# A nanobody against the helix and loops of a thioredoxin

A leucine on a short helix, flanked by loops rich in nonpolar side chains, marks this site on a thioredoxin from Gammaproteobacteria. The binder is a nanobody of 113 residues. Every structure and binding outcome described here is a computed prediction, with no affinity measurement behind it.

Target sequence: MSSMTVRVELFHAPNCPRCERARILMRELAAGFGDRLDYRERDVVAALEDAARLGILATPTIVIDGRLAFTGLPAKDSLQTALQTAVEAEDRAEP

Starting nanobody: DVQLQASGGGSVQAGGSLRLSCVASQNIERLAAIGWYRQVPGSQRERVALIIFDYIKYAGSVEGRFTISRDNAKNSIYLQMNNLKPEDSAVYYCRAYSAGSYWGQGTQVTVSS

Predicted complex (target, then binder):
């Protein structure tokens, strides 16, 4: 995988309706970015040490390139803008 | 950093009960998770009970017998252990997850037949 791919992680837990809605939203938006996004869903219990290191205190939480972007279910426009900005930043990261 | 102090271990006969306590040096509501692990000599520590956000998770071997709880005002968690079995004999540790993970000192639980 290219080092220019934006990593997006959705941290979720079982029995979490907002996590389900966030998953649907991310799948919709990620489809528009193709190979420019590496989108992963992470169970917060299975990834507990990473969640703790990132300061995650609730689900859903969306992490973009290792930094907290949203806690809770974000507005679609806000999430779209954050993803677009991250993708554009990778395109400009040439020496 | 989070400092943790566990206590309440002891010796009991099978079928008995014990209650473990763990006091944290900072507000446990700010932790990603906090819970209990146990270890017998020669084995890895295994997770027994965990409070993570609004969820509680137990190891299958203790579900229905052990209850984790917390008292945010006292920065404490507890493990009520009922119907104890010899297989529950171990050193019990509390562990907190914040920017890193932190272990308390162990407290020995010994269950005799």
């Amino acid at each position: 995988m290219s080092s220019m791919t934006v990593r997006v992680e959705l941290f979720h837990a079982p029995n979490c309706p907002r996590c389900e809605r966030a998953r649907i939203l991310m799948r919709e938006l990620a489809a528009g970015f193709g190979d420019r996004l590496d989108y992963r869903e992470r169970d917060v219990v299975a990834a507990l040490e990473d969640a703790a290191r990132l300061g995650i205190l609730a689900t859903p939480t969306i992490v973009i390139d290792g930094r907290l972007a949203f806690t809770g279910l974000p507005a679609k426009d806000s999430l779209q803008t954050a993803l677009q900005t991250a993708v554009e930043a990778e395109d400009r990261a040439e020496p | 950093d989070v400092q943790l102090q566990a206590s309440g271990g002891g010796s009991v006969q099978a079928g008995g009960s014990l209650r473990l306590s763990c006091v944290a040096s900072q507000n446990i509501e700010r932790l990603a998770a906090i819970g209990w692990y146990r270890q017998v000599p020669g084995s890895q520590r295994e997770r027994v009970a965990l409070i993570i956000f609004d969820y509680i998770k137990y190891a299958g071997s203790v579900e229905g017998r052990f209850t984790i709880s917390r008292d945010n005002a006292k920065n404490s968690i507890y493990l009520q252990m009922n119907n104890l079995k010899p297989e529950d004999s171990a050193v019990y540790y509390c562990r907190a997850y914040s920017a890193g993970s932190y272990w308390g000192q162990g407290t020995q639980v010994t269950v005799s037949s």

Numbering runs sequentially along each chain and follows no antibody scheme. Mutations are always in the nanobody, and each variant is built on and compared with the current lead, the best design up to that point.

At the outset, the nanobody's CDR1 and CDR3 loops face the target helix around Leu48, Glu49 and Ala52. CDR2 reaches from that helix to the target loops bearing Ala13, Val44, Val45 and residues 56 to 59.

## The helix and its flanking loops

Leu50→Lys replaces a CDR2 side chain that rests against the target's Leu48. Predicted affinity decreases. No reliable binding pose emerges, so the cause is uncertain, though a positive charge may be unwelcome here.

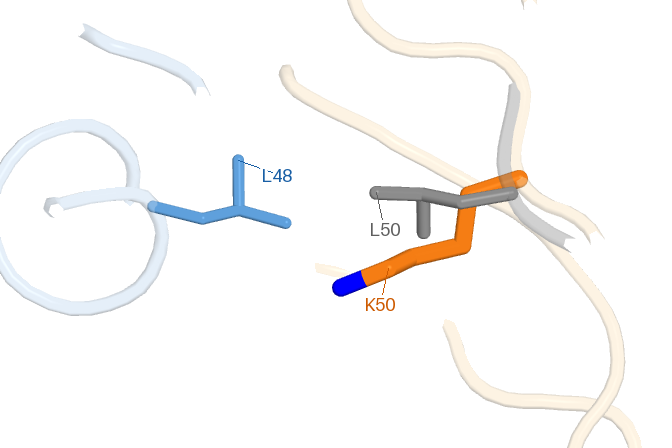
Leu50→Lys beside the target's Leu48, with the old side chain in gray, the new one in orange and target residues in blue. Dashes in these pictures mark polar contacts in a single prediction; the text goes by what most predictions agree on, which may be fewer bonds.

Phe53→Arg/Lys57→Leu changes a ring that lies against the target's Val44, Ile56, Leu57, Ala58 and Thr59, along with a lysine that has no steady partner. The variant comes out behind in the prediction, without a convincing pose. Putting a charge in that largely nonpolar patch is the likelier cost, although the mutations are not separated.

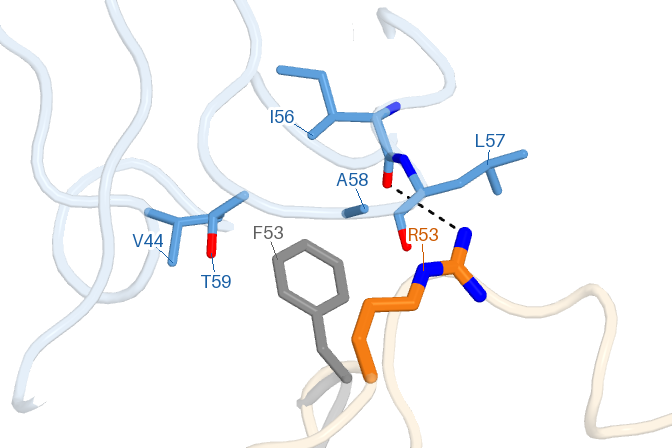
Phe53→Arg with the target's Val44 and Ile56 to Thr59.

Arg30→Met alters a CDR1 residue that only grazes the target's Leu57. Predicted binding is essentially unchanged. Methionine stays just as peripheral, while the nanobody's Tyr55 trades the target's Ala13 for Pro14. Position 30 seems to contribute little.

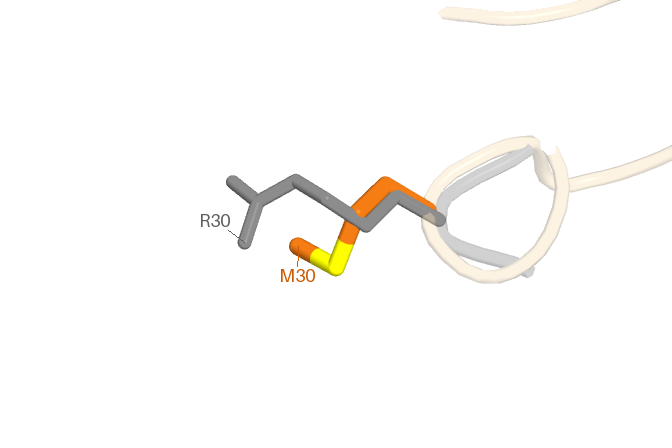
Arg30→Met, with no target residue near enough to draw.

In Ile52→Phe/Arg95→Thr, the original isoleucine touches the target's Val44, Val45 and Leu48, and the arginine forms a salt bridge with its Glu49. The pair is expected to hurt, and the complex cannot be modelled with confidence. The ring may crowd a space suited to isoleucine, the lost charge pair may matter, or both.

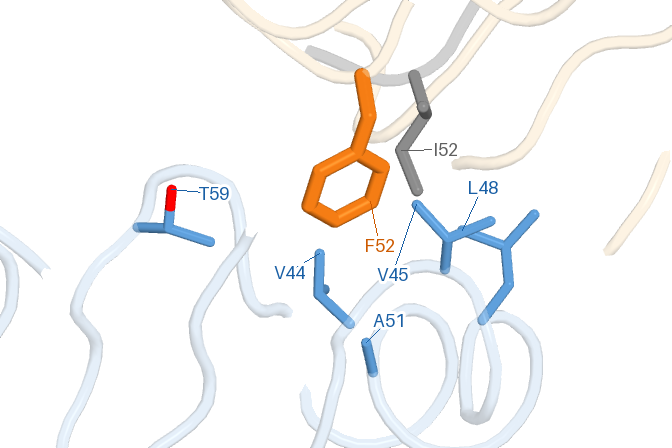
Ile52→Phe among the target's Val44, Val45, Leu48, Ala51 and Thr59.

## The segment from target Ala52 to Thr59

Ala32→Ser/Phe53→Met changes an alanine touching the target's Ala52 and the ring spanning its Val44 and Ile56 to Thr59. Predicted affinity increases sharply, and this becomes the current lead.

Ser32 keeps the alanine's contact and adds a hydrogen bond to the backbone of the target's Ile56. Met53 covers the same patch as the ring, except for Thr59. Elsewhere, the nanobody's Tyr55 gains the target's Pro14 and Val45, its Ala99 pairs backbone to backbone with the target's Ala52, and its Leu50 eases away from Leu48. A small hydroxyl and a flexible nonpolar chain plausibly let the loops seat better, but neither can take the credit alone.

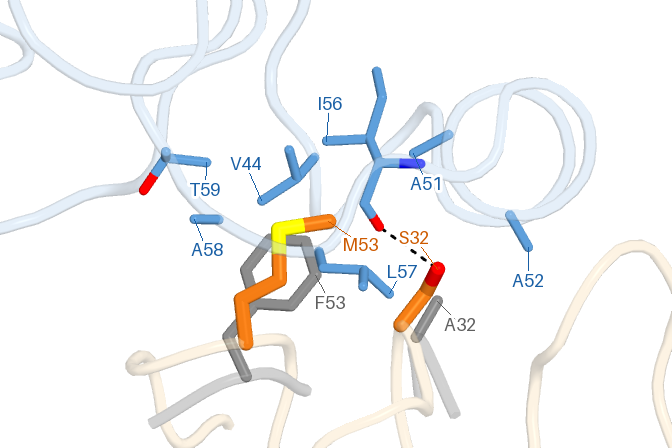
Ala32→Ser/Phe53→Met with the target's Val44, Ala51, Ala52 and Ile56 to Thr59.

Leu31→Phe/Ala99→Arg involves a leucine that brushes the target's Leu57 and the alanine bonded to the backbone of its Ala52. Predicted binding is improved, and both mutations are carried forward. Phe31 remains marginal. Arg99 keeps the backbone pairing, extends it to the target's Arg53, hydrogen-bonds through its side chain to that residue's backbone and lies against the target's Gly55. Arginine suits the free carbonyls at the end of a helix, so it is the more probable source of the gain.

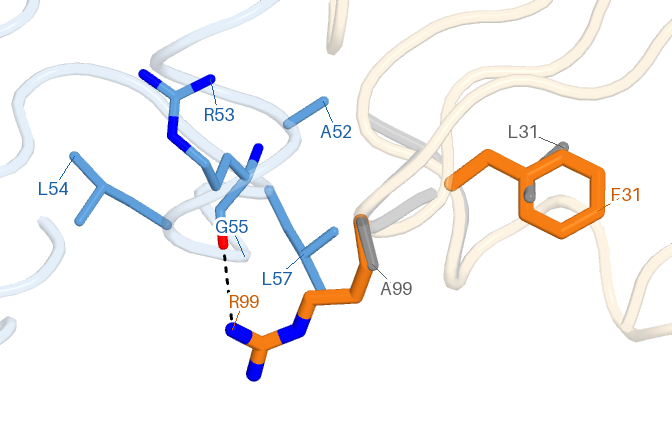
Leu31→Phe/Ala99→Arg with the target's Ala52 to Gly55 and Leu57.

## The helix face and the interface rim

Ser32→Ile/Tyr97→Lys replaces the serine that touches the target's Ala52 and bonds to its Ile56, and a tyrosine lying across its Leu48, Glu49 and Ala52. Predicted affinity decreases steeply. Ile32 meets the target's Leu48, Ala51 and Ala52 but has no hydroxyl to offer. Lys97 forms a salt bridge with Glu49 and keeps Ala52, yet leaves Leu48. Met53 gains the target's Thr59, while Arg99 loses its backbone pairing and its Gly55 contact. The new contacts apparently cannot repay these losses.

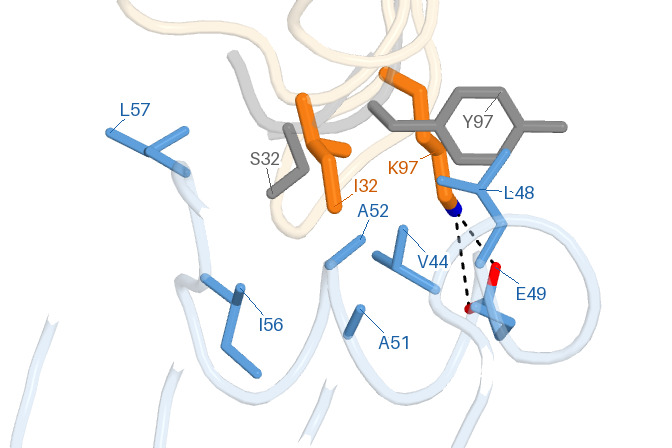
Ser32→Ile/Tyr97→Lys with the target's Leu48, Glu49, Ala51, Ala52 and Ile56.

Glu29→Met/Tyr97→Glu pairs the same tyrosine with a residue at the fringe of the target's Leu57. Predicted binding is reduced. Met29 stays at the fringe, Glu97 retains only the target's Leu48, and Arg99 loses its Gly55 contact and its backbone pairing with Arg53. Less coverage of the helix and repulsion from the target's Glu49 are reasonable explanations.

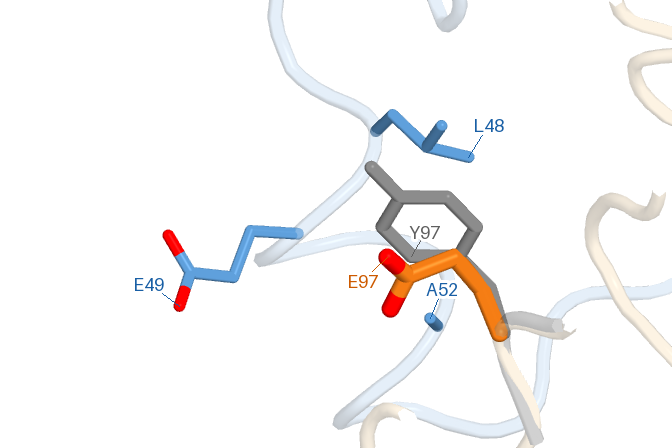
Tyr97→Glu with the target's Leu48, Glu49 and Ala52.

Phe31→Tyr/Tyr55→Phe adds a hydroxyl to a ring skimming the target's Leu57 and removes one from the ring on its Pro14 and Val45. The prediction is about level, so the current lead stays. Tyr31 remains peripheral, while Phe55 adds the target's Ala13 and Val44. The nanobody's Arg47 bonds to the backbone of Val45, and its Arg95 regains the Glu49 salt bridge, which is not steady in the current lead. These extra contacts bring no evident benefit.

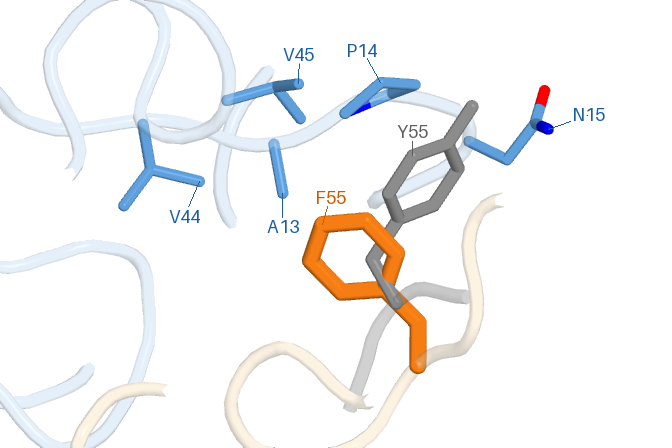
Tyr55→Phe with the target's Ala13 to Asn15, Val44 and Val45.

Leu50→Ile/Tyr97→Pro changes a leucine now in slight contact with the target's Leu48 and the tyrosine covering the helix. This variant falls far behind in the prediction and yields no dependable pose. Proline removes the ring and constrains the CDR3 backbone, making it the stronger suspect.

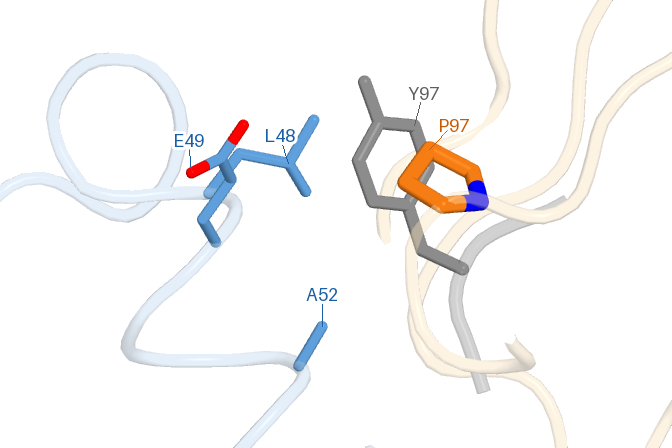
Tyr97→Pro with the target's Leu48, Glu49 and Ala52.

Ala33→Ser/Tyr55→Phe alters a methyl group set against the target's Leu48 and the ring on its Pro14 and Val45. Predicted affinity decreases. Phe55 makes the same broader contacts as before and the Arg95 salt bridge returns, but Ser33 hardly reaches Leu48. Ser32 loses both its partners, and Tyr97 loses the target's Ala52. Since Phe55 was tolerated in another pairing, the polar serine beside a leucine is probably responsible.

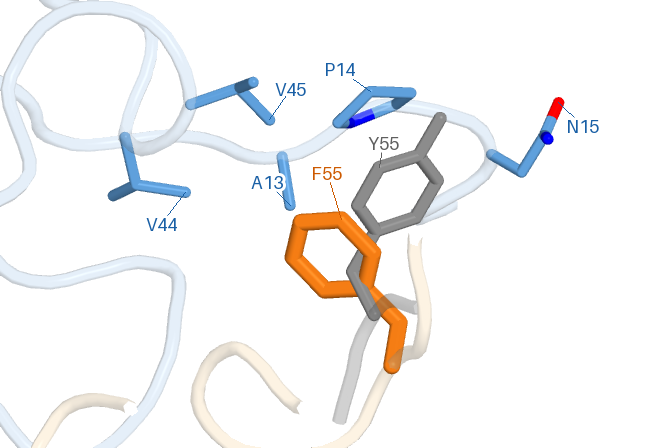
Tyr55→Phe with the target's Ala13, Pro14, Asn15, Val44 and Val45.

## The end of the helix and the nonpolar patches

Met53→Trp/Arg99→Tyr replaces the methionine on the target's Val44 and Ile56 to Ala58, and the arginine along its Ala52, Arg53 and Gly55. Predicted binding is greatly reduced, with no trustworthy pose. Tryptophan may be too bulky for the patch, and tyrosine cannot reproduce arginine's hydrogen bonding.

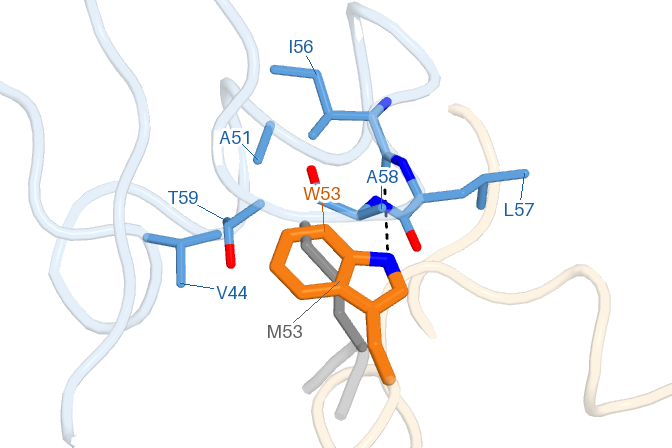
Met53→Trp with the target's Val44, Ala51 and Ile56 to Thr59.

Phe31→Asn/Arg99→Gln changes the same arginine and the ring at the edge of the target's Leu57. The combination is expected to hurt considerably. Asn31 now contacts Leu57 and bonds to its backbone, but Gln99 only skims the target's Ala52 and Arg53, and Tyr97 loses Glu49. Glutamine, shorter and neutral, seems unable to hold the end of the helix.

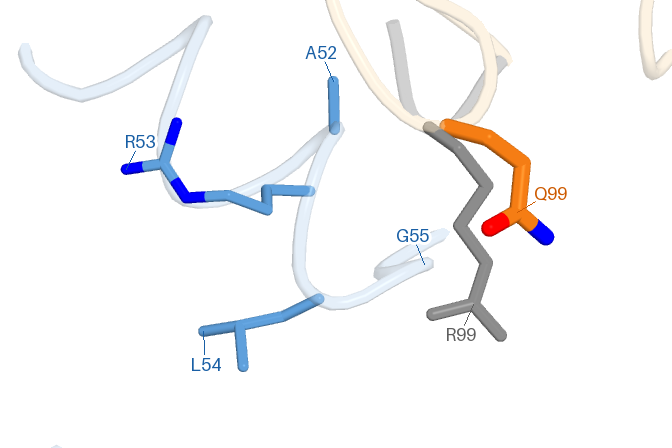
Arg99→Gln with the target's Ala52 to Gly55.

Ile52→Val/Tyr97→Arg shortens the side chain touching the target's Val44, Val45 and Leu48 and replaces the ring on the helix. Predicted affinity drops markedly, and no pose is well supported. Arginine could in principle pair with the target's Glu49, but weakening both nonpolar contacts presumably costs more.

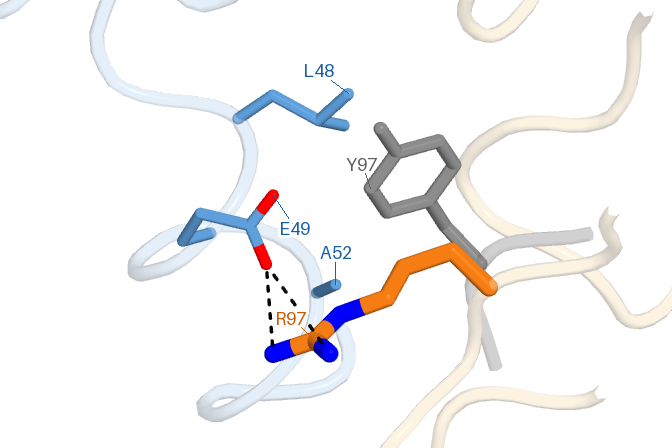
Tyr97→Arg with the target's Leu48, Glu49 and Ala52.

## Around target Leu48 and Pro14

Leu50→Glu acts alone on the leucine that grazes the target's Leu48. The variant comes out ahead in the prediction and becomes the current lead. Glu50 is equally loose against Leu48, and Arg99 loses its backbone bond to the target's Ala52, so the contacts do not explain the gain. Given the earlier result with lysine, a preference for negative charge is possible, though the two were tried in different leads.

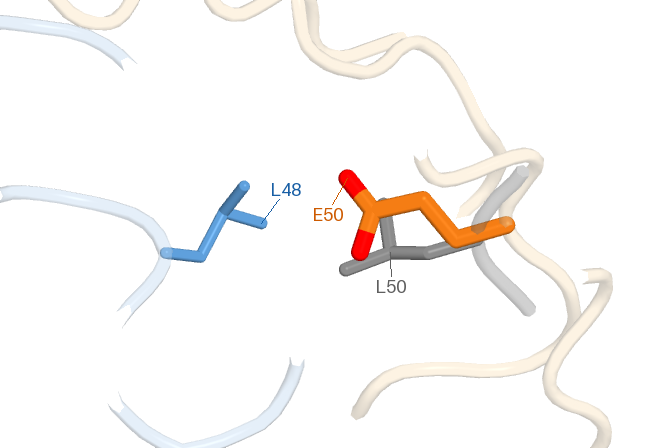
Leu50→Glu beside the target's Leu48.

Tyr55→Arg removes the ring from the target's Pro14 and Val45. Predicted binding is reduced. Arginine bonds to the backbone of Pro14 but gives up the nonpolar contacts, and the nanobody's Ile52 loses the target's Val44. With phenylalanine tolerated earlier, this suggests that the ring is what matters at position 55.

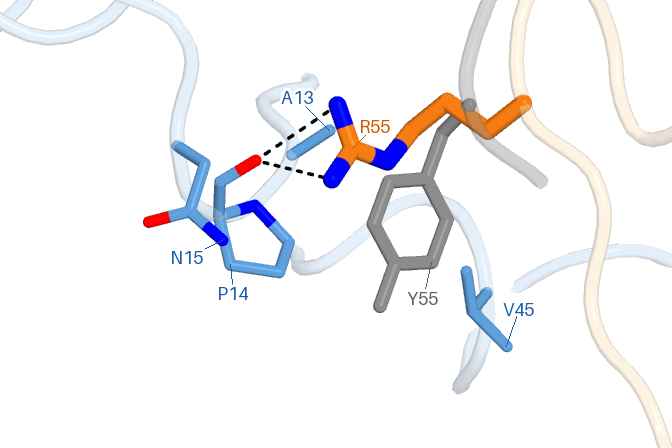
Tyr55→Arg with the target's Ala13 to Asn15 and Val45.

Ala33→Gly/Tyr97→Leu trims the methyl on the target's Leu48 and replaces the tyrosine on its Leu48, Glu49 and Ala52. Predicted affinity decreases. Leu97 keeps those partners, but Gly33 scarcely meets Leu48, and Arg99 loses its hold on the target's Arg53 and Gly55. Either smaller residue could be letting CDR3 shift.

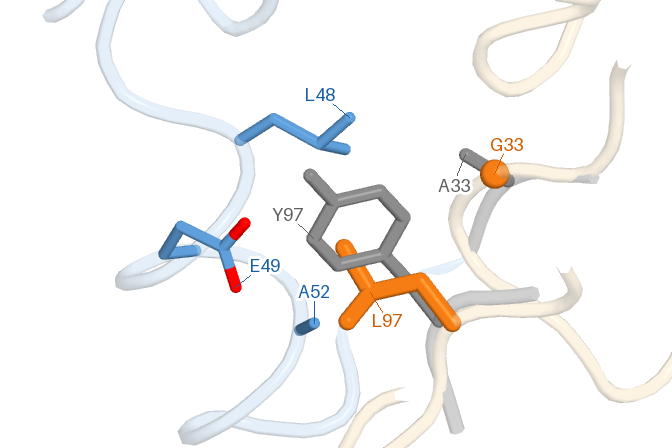
Ala33→Gly/Tyr97→Leu with the target's Leu48, Glu49 and Ala52.

Ile52→Val/Tyr97→Leu combines that tyrosine mutation with shortening of the isoleucine on the target's Val44, Val45 and Leu48. It comes out far behind in the prediction. Val52 reaches only Leu48, Leu97 misses Glu49, and Arg99 loses Gly55 and its backbone pairing with Arg53. Arg99 loosens in every well-modelled replacement of Tyr97, which hints that the ring helps position it, although Tyr97 is never mutated alone.

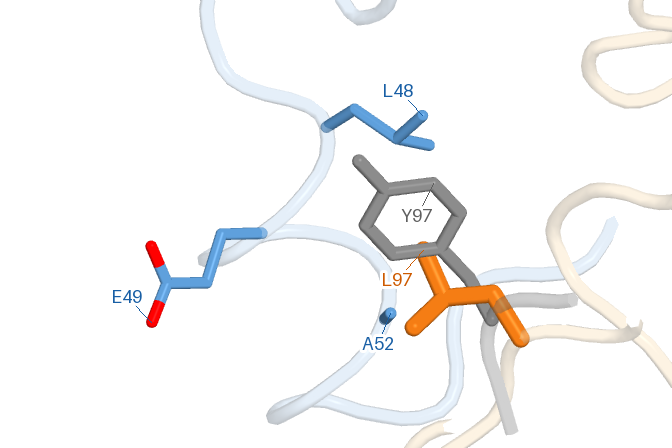
Tyr97→Leu with the target's Leu48, Glu49 and Ala52.

## What this thioredoxin surface wants

The best design carries Leu31→Phe/Ala32→Ser/Leu50→Glu/Phe53→Met/Ala99→Arg. Its interface is modelled with confidence, and its predicted binding is far better than that of the starting nanobody.

Final nanobody: DVQLQASGGGSVQAGGSLRLSCVASQNIERFSAIGWYRQVPGSQRERVAEIIMDYIKYAGSVEGRFTISRDNAKNSIYLQMNNLKPEDSAVYYCRAYSRGSYWGQGTQVTVSS

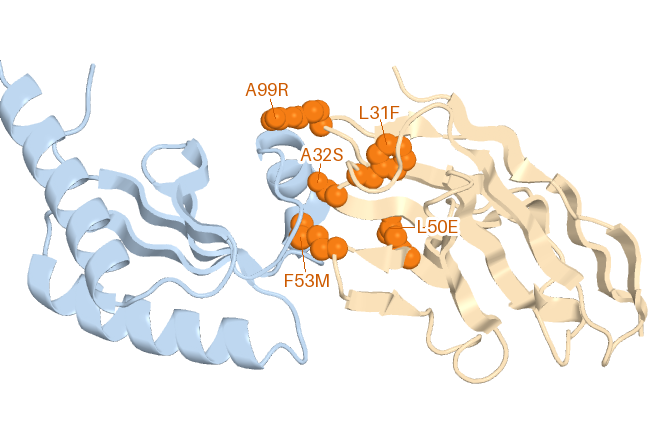
The final complex, with the target in pale blue, the nanobody in pale orange and the side chains that differ from the start as orange spheres.

The predictions favor closely fitted nonpolar contacts around the target's Leu48, supplied by the nanobody's Ala33, Ile52 and Tyr97. They favor flexible Met53 against the target's Val44 and Ile56 to Ala58, and an aromatic ring at position 55 over its Pro14 and Val45. The preferred hydrogen bonds go to the target's backbone, from small Ser32 to Ile56 and from long Arg99 to Arg53. Glutamate is favored at position 50 for reasons that remain unclear, while positions 30 and 31 appear more permissive.

Because most mutations come in pairs, individual blame is tentative. Still, the predictions argue against lysine at 50, charge or great bulk at 53, arginine at 55, resizing Ile52, and replacing Ser32, Ala33, Tyr97 or Arg99. They give no support to trading nonpolar coverage for a salt bridge to the target's Glu49.